Fitting a nanobody to a DUF3791 domain

The surface our binder covers is almost entirely helical, with hydrophobic side chains lying among acidic ones and a couple of lysines. It belongs to a DUF3791 domain-containing protein from Bacillota, and the binder is a nanobody.

Here is the target: MNKKSEIVFMQVRLLRLASEEWHMPIQKVNILFDQYGILKFIEDCYDVFHMEGDYAVFDEIKTLLKNKGVDVSAEII

And here is the starting nanobody: QVQLVESGGGLVQAGASLRLSCAASGSISGPDYDVLGWYRQAPGKQRELVAAIFSPRPRTNYADSVKGRFTISRDRAKNMVYLQMNSLKPEDTAVYYCNFSSLDGGKSSSSWGQGTQVTVSS

Backbone model:
């Protein structure tokens, strides 16, 4: 099966999870994830992140962004 | 740039133990996030993840085929990652690779070692 398609599906699922939880348009989430290298990192670590599952990876993304001083919890578009 | 060198492979009988080591020549701490992993590739098969250890929130994850037999660990002071392999089986025969993947300053990078051969005879 095509691993590149699986990677894209995971990236999209994580973008959607973030968009829904943060009440942020998905285009803005995409810009944010790209700015912090998150999309490429999901690609580079797909084998590991696939094993972890979407919610666990999203928790790591939230922690990473919080540690970088990014406050998404109150962000309304 | 992080450079990785694996060691500790060899020829052993089924049921034996081996400990693989992965030495990093640069810093493997300090990025925003990193994942250190052991992968393996048997002849004619795709490379597969065996075990991973995460930072800064430490946790481990294992392929189902090695759970309970293999243990990944990290010594940050020595820049070392280990794979303790117990109860080895012929199907564990493969070249084992260490990988360091990191996210730092918005940039993702991934480095691989050269591999170390593990052969398990029946």
């Amino acid at each position: 099966m095509n691993k590149k398609s699986e990677i894209v599906f995971m990236q999209v699922r994580l973008l959607r999870l973030a968009s829904e939880e943060w009440h942020m348009p998905i285009q803005k989430v995409n810009i944010l994830f790209d700015q912090y290298g998150i999309l490429k990192f999901i690609e580079d670590c797909y084998d590991v992140f696939h094993m972890e599952g979407d919610y666990a990876v999203f928790d790591e993304i939230k922690t990473l962004l919080k540690n970088k001083g990014v406050d998404v919890s109150a962000e309304i578009i | 740039q992080v450079q990785l060198v694996e060691s500790g492979g060899g020829l052993v009988q089924a049921g034996a133990s081996l400990r693989l080591s992965c030495a990093a020549s640069g810093s493997i701490s300090g990025p925003d996030y990193d994942v250190l992993g052991w992968y393996r590739q048997a002849p004619g098969k795709q490379r597969e993840l065996v075990a991973a250890i995460f930072s800064p929130r430490p946790r481990t994850n294992y392929a189902d085929s090695v759970k309970g037999r293999f243990t990944i660990s990290r010594d940050r002071a020595k820049n070392m990652v280990y794979l303790q392999m117990n109860s080895l089986k012929p199907e564990d025969t493969a070249v084992y690779y260490c990988n360091f993947s990191s996210l730092d300053g918005g940039k993702s990078s991934s480095s691989w070692g050269q591999g170390t051969q593990v052969t398990v005879s029946s």

All the structures and binding effects you will meet are predictions, however plausible they seem, and none is measured. Numbering runs sequentially along each chain, with no antibody scheme. Every replacement is made in the binder, and each variant is compared with the parent sequence, the best design up to that point.

We begin in CDR3 with p.Gly106Leu, where the glycine only brushes the target's Gln35, Tyr36 and Gly37. The prediction is a loss in affinity. Leucine rests against Tyr36 and hydrogen bonds form elsewhere, but the binder's Asn61 loses its bond to the target's Glu52. The contacts don't clearly explain the net loss.

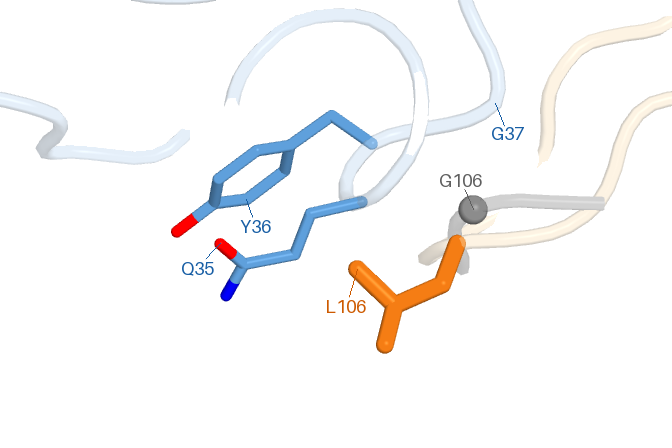
Here is p.Gly106Leu by the target's Gln35, Tyr36 and Gly37, with the old side chain gray, the new one orange and target residues blue. In every panel, a dashed line is a polar contact in that particular model; the discussion ignores those that don't recur across predictions.

Next come p.Tyr33Arg, p.Leu103Tyr and p.Ser108Val. All three original residues touch the target's Phe41, while Tyr33 hydrogen-bonds to its Glu60 and Ser108 to its Asp44. Together they hurt predicted binding severely. No reliable binding arrangement emerges, perhaps because so much changes around Phe41 at once.

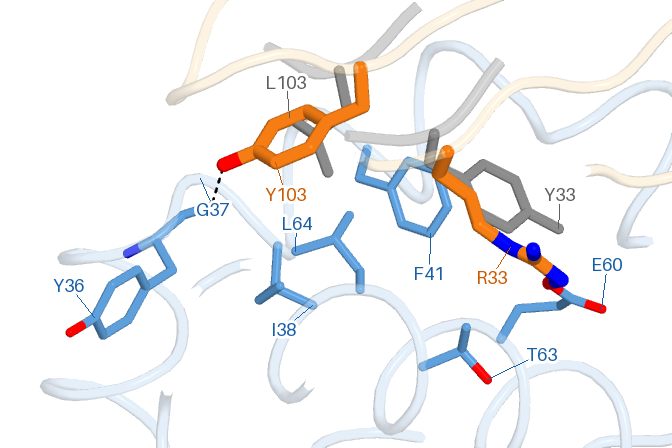
We see p.Leu103Tyr and p.Tyr33Arg near the target's Phe41, Glu60 and Leu64.

Now take p.Gly106Tyr with p.Ser108Asn. The glycine grazes the target's Tyr36, and the serine sits against its Lys40 and Phe41. Adding this pair should make binding far weaker. The binder cannot be placed with confidence; both residues grow, so crowding is a possible cause.

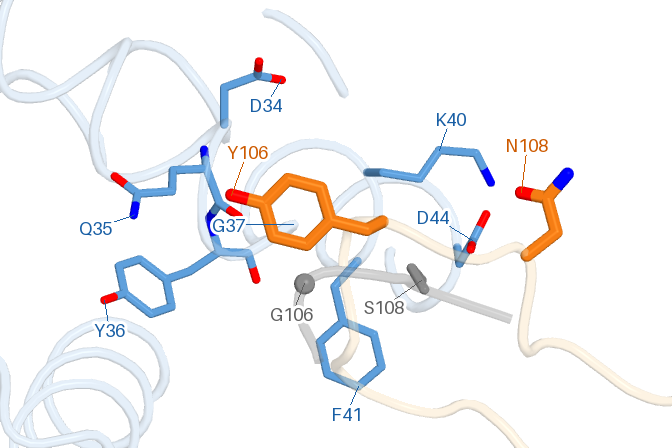
Laid onto the parent's pose, p.Ser108Asn and p.Gly106Tyr appear near the target's Tyr36, Lys40 and Asp44.

We turn to p.Val35Met and p.Leu103His. Val35, in CDR1, contacts the target's Cys45 and Val48, and Leu103 its Gly37, Phe41 and Leu64. With these in place, the binder is predicted to fall far below the parent sequence. Its position is again uncertain. Methionine's length or histidine's polarity could disturb this hydrophobic patch.

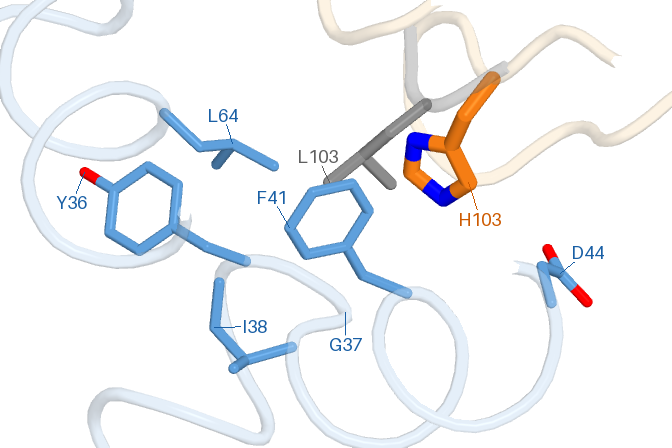
This is p.Leu103His by the target's Gly37, Phe41 and Leu64.

In CDR2, p.Arg59Lys replaces an arginine that forms salt bridges with the target's Glu52 and Glu60. Predicted binding is probably indistinguishable from the parent's. Lysine keeps both bridges, so the two positive side chains seem interchangeable here. We keep the parent.

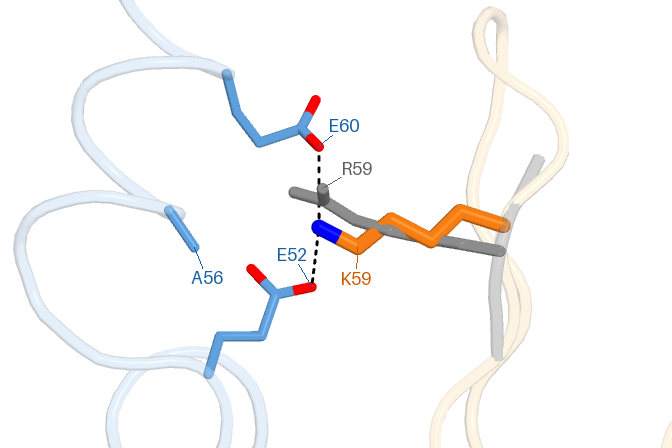
Here p.Arg59Lys appears with the target's Glu52, Ala56 and Glu60.

Consider p.Asn61Arg with p.Ser108Tyr. Asn61 touches the target's Met51 and hydrogen-bonds to its Glu52, and Ser108 bonds to its Asp44. The computed result is a large loss in affinity. No dependable complex is found, and I suspect that at least one of these sites lacks room for a big side chain.

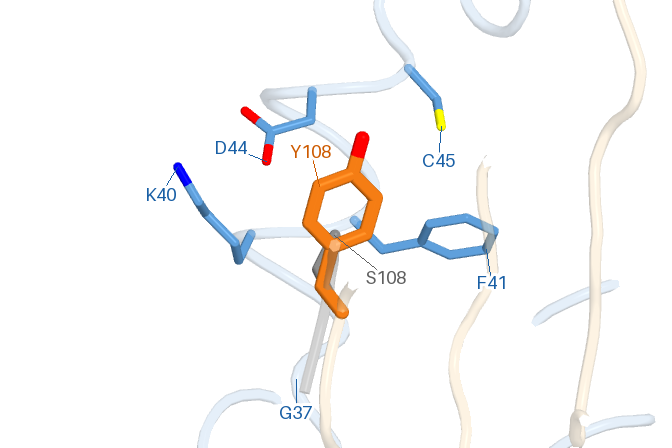
We see p.Ser108Tyr near the target's Lys40, Phe41 and Asp44.

With p.Phe54Arg, we replace a CDR2 ring lying against the target's Val48 and Glu52. This helps predicted binding, and becomes the parent sequence. Arginine leaves Val48, stays against Glu52 and forms a salt bridge with it. A flexible side chain may suit this acidic edge better than a rigid ring.

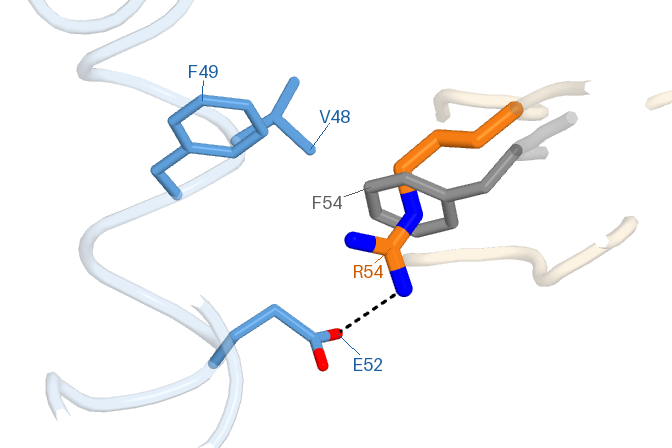
This is p.Phe54Arg by the target's Val48, Phe49 and Glu52.

Back in CDR3, we have p.Ser101Ala and p.Gly106Arg. Ser101 hardly reaches the target's Phe41, Asp44 and Cys45, and Gly106 skims its Tyr36. The pair should leave modelled binding about the same, so the parent stays. Alanine is just as remote, while arginine meets Tyr36, a contact that brings no evident benefit.

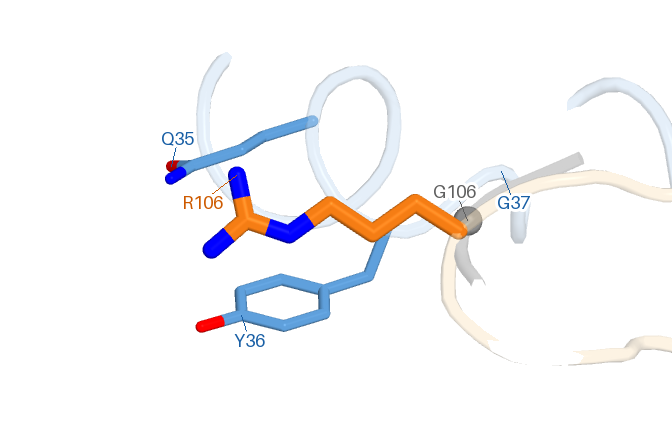
Here is p.Gly106Arg by the target's Gln35, Tyr36 and Gly37.

Then p.Arg54Met replaces the arginine paired with the target's Glu52. With it in place, the binder appears to match the parent's predicted affinity. Methionine loses the salt bridge but lies against Val48 and Glu52. Charge therefore seems dispensable, and flexible packing may serve equally well. Arginine stays.

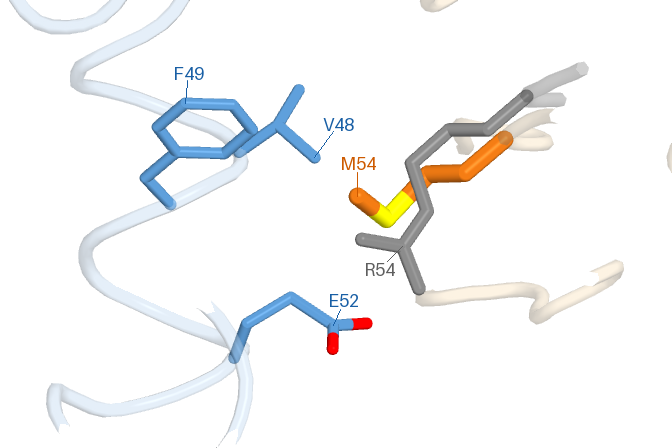
We see p.Arg54Met with the target's Val48, Phe49 and Glu52.

Our next pair, p.Asp34Glu and p.Asp104Tyr, involves residues with no lasting hold on the target. Predicted binding is probably tighter, and both are carried forward. Neither new residue makes steady contact either, but the binder's Val35 now reaches the target's Phe41 and Phe49. The effect may be indirect, through loop shape, and neither replacement can claim it alone.

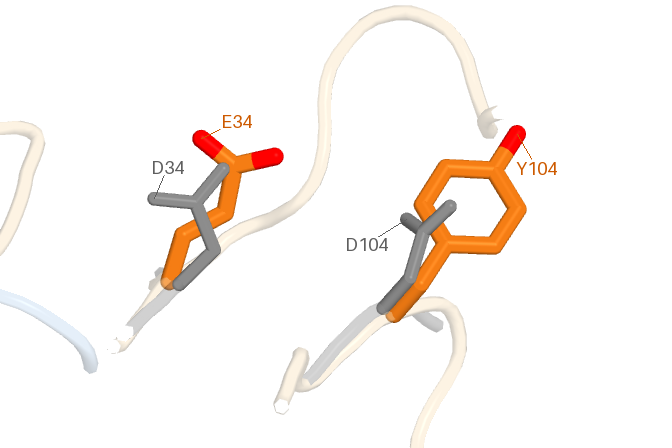
Here are p.Asp34Glu and p.Asp104Tyr, with no target residue close enough to draw.

Now p.Ser108Gly removes the side chain that touches the target's Lys40 and Phe41 and bonds to its Asp44. We get a predicted loss in affinity. Glycine scarcely reaches Lys40 or Asp44, and the binder's Tyr33 also loses its bond to Glu60. Serine's small hydroxyl plausibly helps seat the loop.

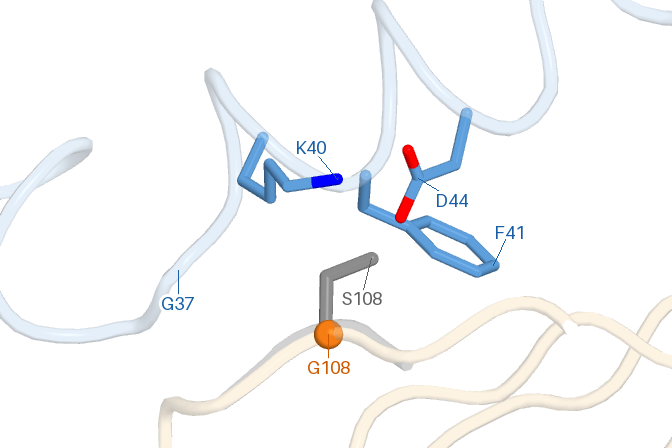
This is p.Ser108Gly near the target's Lys40, Phe41 and Asp44.

Take p.Val35Ile with p.Gly106Ser. Val35 now nestles among the target's Phe41, Cys45, Val48 and Phe49, while Gly106 remains at the fringe. The combination hurts computed binding. Isoleucine loses Phe41, serine meets Tyr36, and the binder's Asn61 loses its bond to Glu52. Valine's site may be too snug for an extra carbon, though either replacement could be responsible.

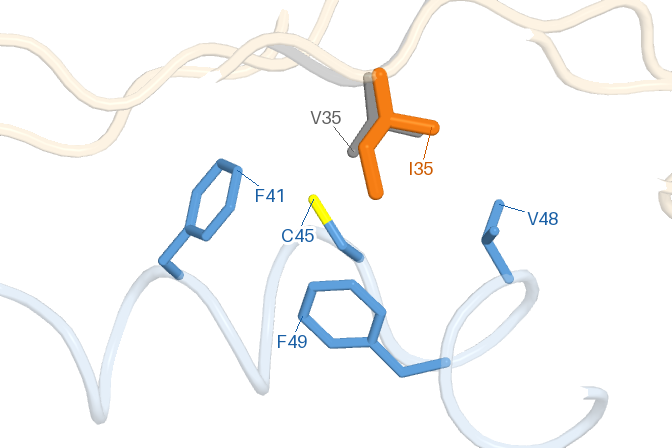
We see p.Val35Ile among the target's Phe41, Cys45, Val48 and Phe49.

Next are p.Tyr33Ser, p.Arg59Phe and p.Ser101Val. Tyr33 contacts the target's Phe41, Phe49 and Glu60, while Arg59, by now, and Ser101 make only glancing contact. Adding all three should make modelled binding tighter, giving us a new parent sequence. Ser33 retains Phe41 and a hydrogen bond to Glu60, Val101 presses against Phe41, Asp44 and Cys45, and Phe59 has no steady partner. The binder's Arg54 also reaches Glu60, and its Tyr39 bonds to Asp47. Valine may fill a gap that serine left, but the credit belongs to the set.

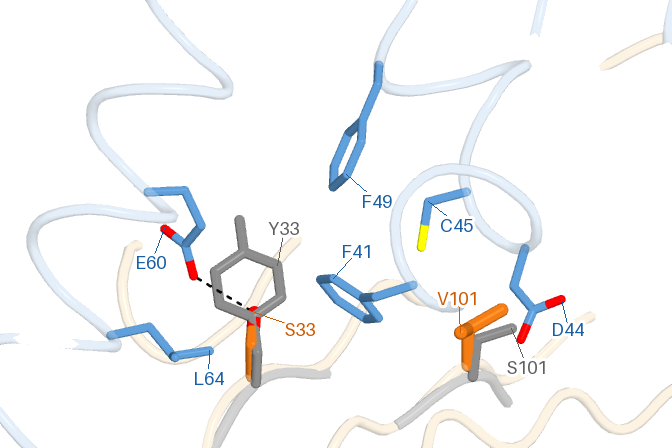
Here are p.Tyr33Ser and p.Ser101Val near the target's Phe41, Asp44, Cys45 and Glu60.

We move to p.Asp32Glu, p.Ser33Val and p.Arg57Tyr. Asp32 touches the target's Leu64 and pairs with its Lys68, Ser33 bonds to Glu60, and Arg57 grazes Asp59, Glu60 and Thr63. With these in place, the binder is predicted to underperform the parent. Glu32 keeps the salt bridge, Val33 touches Phe41 and Leu64, and Tyr57 meets Thr63. Yet valine has no hydroxyl for Glu60, and the binder's Tyr39 and Asn61 lose their hydrogen bonds too, which may outweigh the new packing.

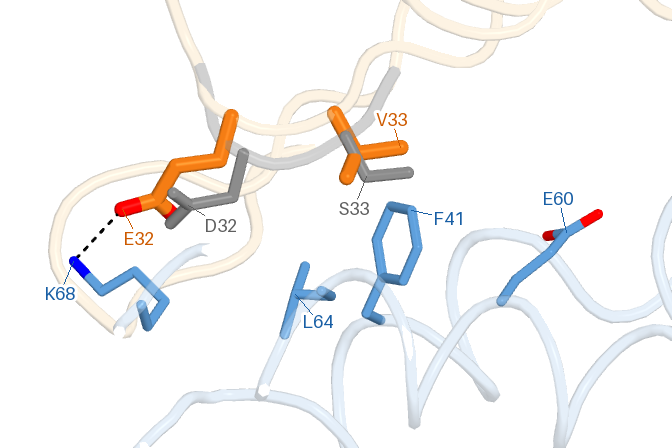
We see p.Ser33Val and p.Asp32Glu by the target's Phe41, Glu60, Leu64 and Lys68.

Now come p.Arg54Tyr and p.Pro58Gly. Arg54 bridges the target's Glu52 and Glu60, whereas Pro58 has no regular contact. Predicted binding is probably looser. Tyrosine touches only Glu60, with both salt bridges gone. That fits a preference for flexible side chains over rings here, although the glycine might also loosen the loop.

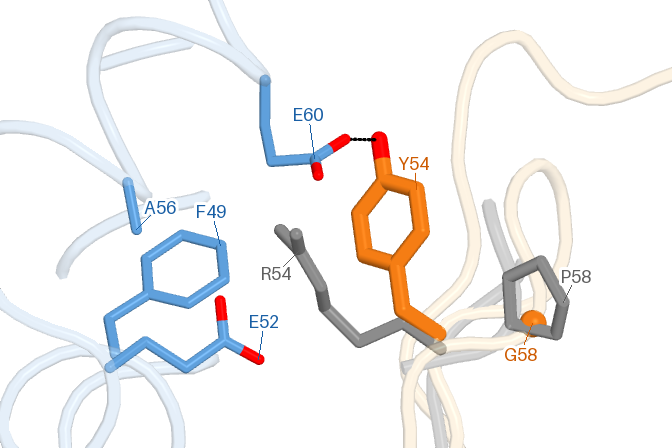
Here are p.Arg54Tyr and p.Pro58Gly, with the target's Phe49, Glu52 and Glu60.

We revisit p.Val35Met, this time with p.Leu103Ala. Valine sits against the target's Cys45, Val48 and Phe49, and leucine against its Gly37, Phe41 and Leu64. The prediction is a large loss in affinity. Methionine keeps valine's partners, but alanine loses Gly37, and the binder's Asp32 no longer packs against Leu64 or Lys68. One site may be overfilled and the other underfilled.

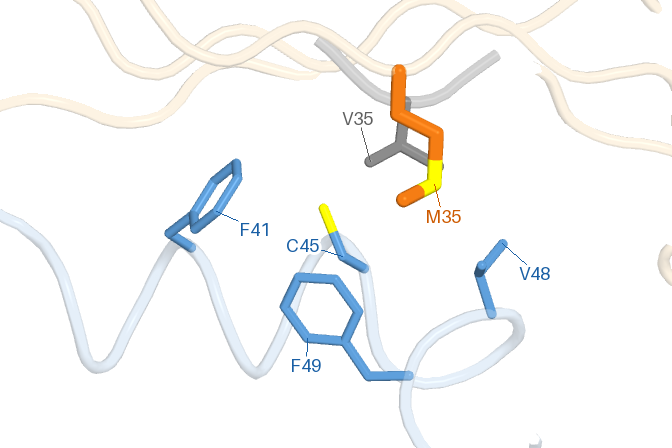
This is p.Val35Met among the target's Phe41, Cys45, Val48 and Phe49.

On its own, p.Leu103Arg replaces that same leucine against the target's Gly37, Phe41 and Leu64. It hurts predicted binding severely. No convincing placement survives, probably because a charged group is poorly accommodated in this hydrophobic site.

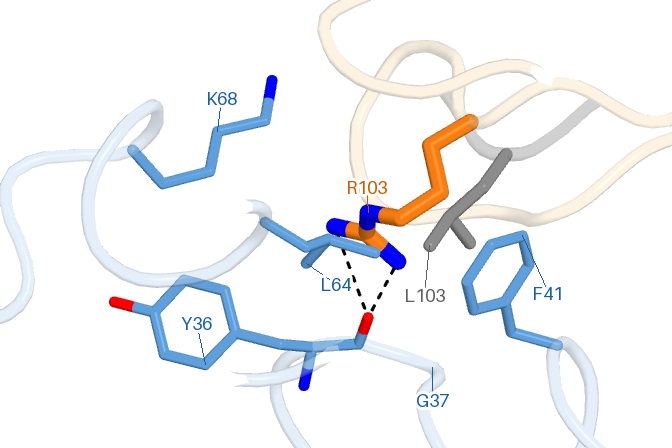
We see p.Leu103Arg near the target's Gly37, Phe41, Leu64 and Lys68.

With p.Pro56Gly, we replace a CDR2 proline that just brushes the target's Glu60. Modelled binding should be about the same, and the parent stays. Glycine makes no steady contact, suggesting that the proline's light touch contributes little.

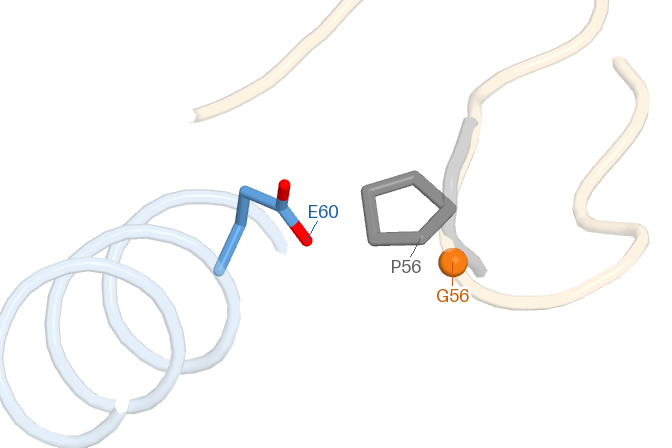
Here is p.Pro56Gly by the target's Glu60.

The best design, then, carries p.Tyr33Ser, p.Asp34Glu, p.Phe54Arg, p.Arg59Phe, p.Ser101Val and p.Asp104Tyr. It is predicted to bind far better than the starting nanobody, with a confidently modelled interface.

Its sequence is: QVQLVESGGGLVQAGASLRLSCAASGSISGPDSEVLGWYRQAPGKQRELVAAIRSPRPFTNYADSVKGRFTISRDRAKNMVYLQMNSLKPEDTAVYYCNFVSLYGGKSSSSWGQGTQVTVSS

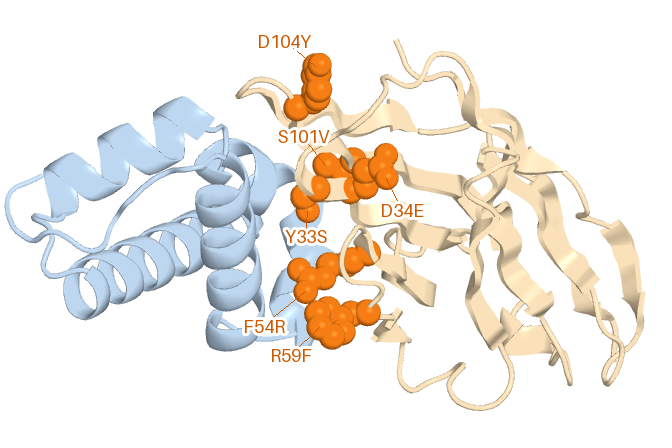
The final complex has the target in pale blue, the binder in pale orange and the changed side chains as orange spheres.

So what does this target want? The predictions favor closely fitted aliphatic side chains over its Phe41, Cys45, Val48, Phe49 and Leu64: leucine at binder position 103, valine at 35 and, on the evidence of a combined variant, valine at 101. The framework's Tyr39 and Leu49 extend the interface across the target's Asp47 and Met51.

Around that core, they favor polar partners: the binder's Ser108 for the target's Asp44, Ser33 for Glu60, Asn61 for Glu52 and Asp32 for Lys68. Position 54 seems to prefer a long, flexible side chain, with arginine and methionine comparable where they were tested. Glu34, Phe59 and Tyr104 arrive in favorable combinations without steady contacts of their own.

The clearest things to avoid are arginine at 103 and glycine at 108. Every other variant that alters either position, or enlarges Val35, is also predicted to bind worse, though always with other replacements present. And reaching from position 106 to the target's Tyr36 adds a contact without ever bringing a predicted gain.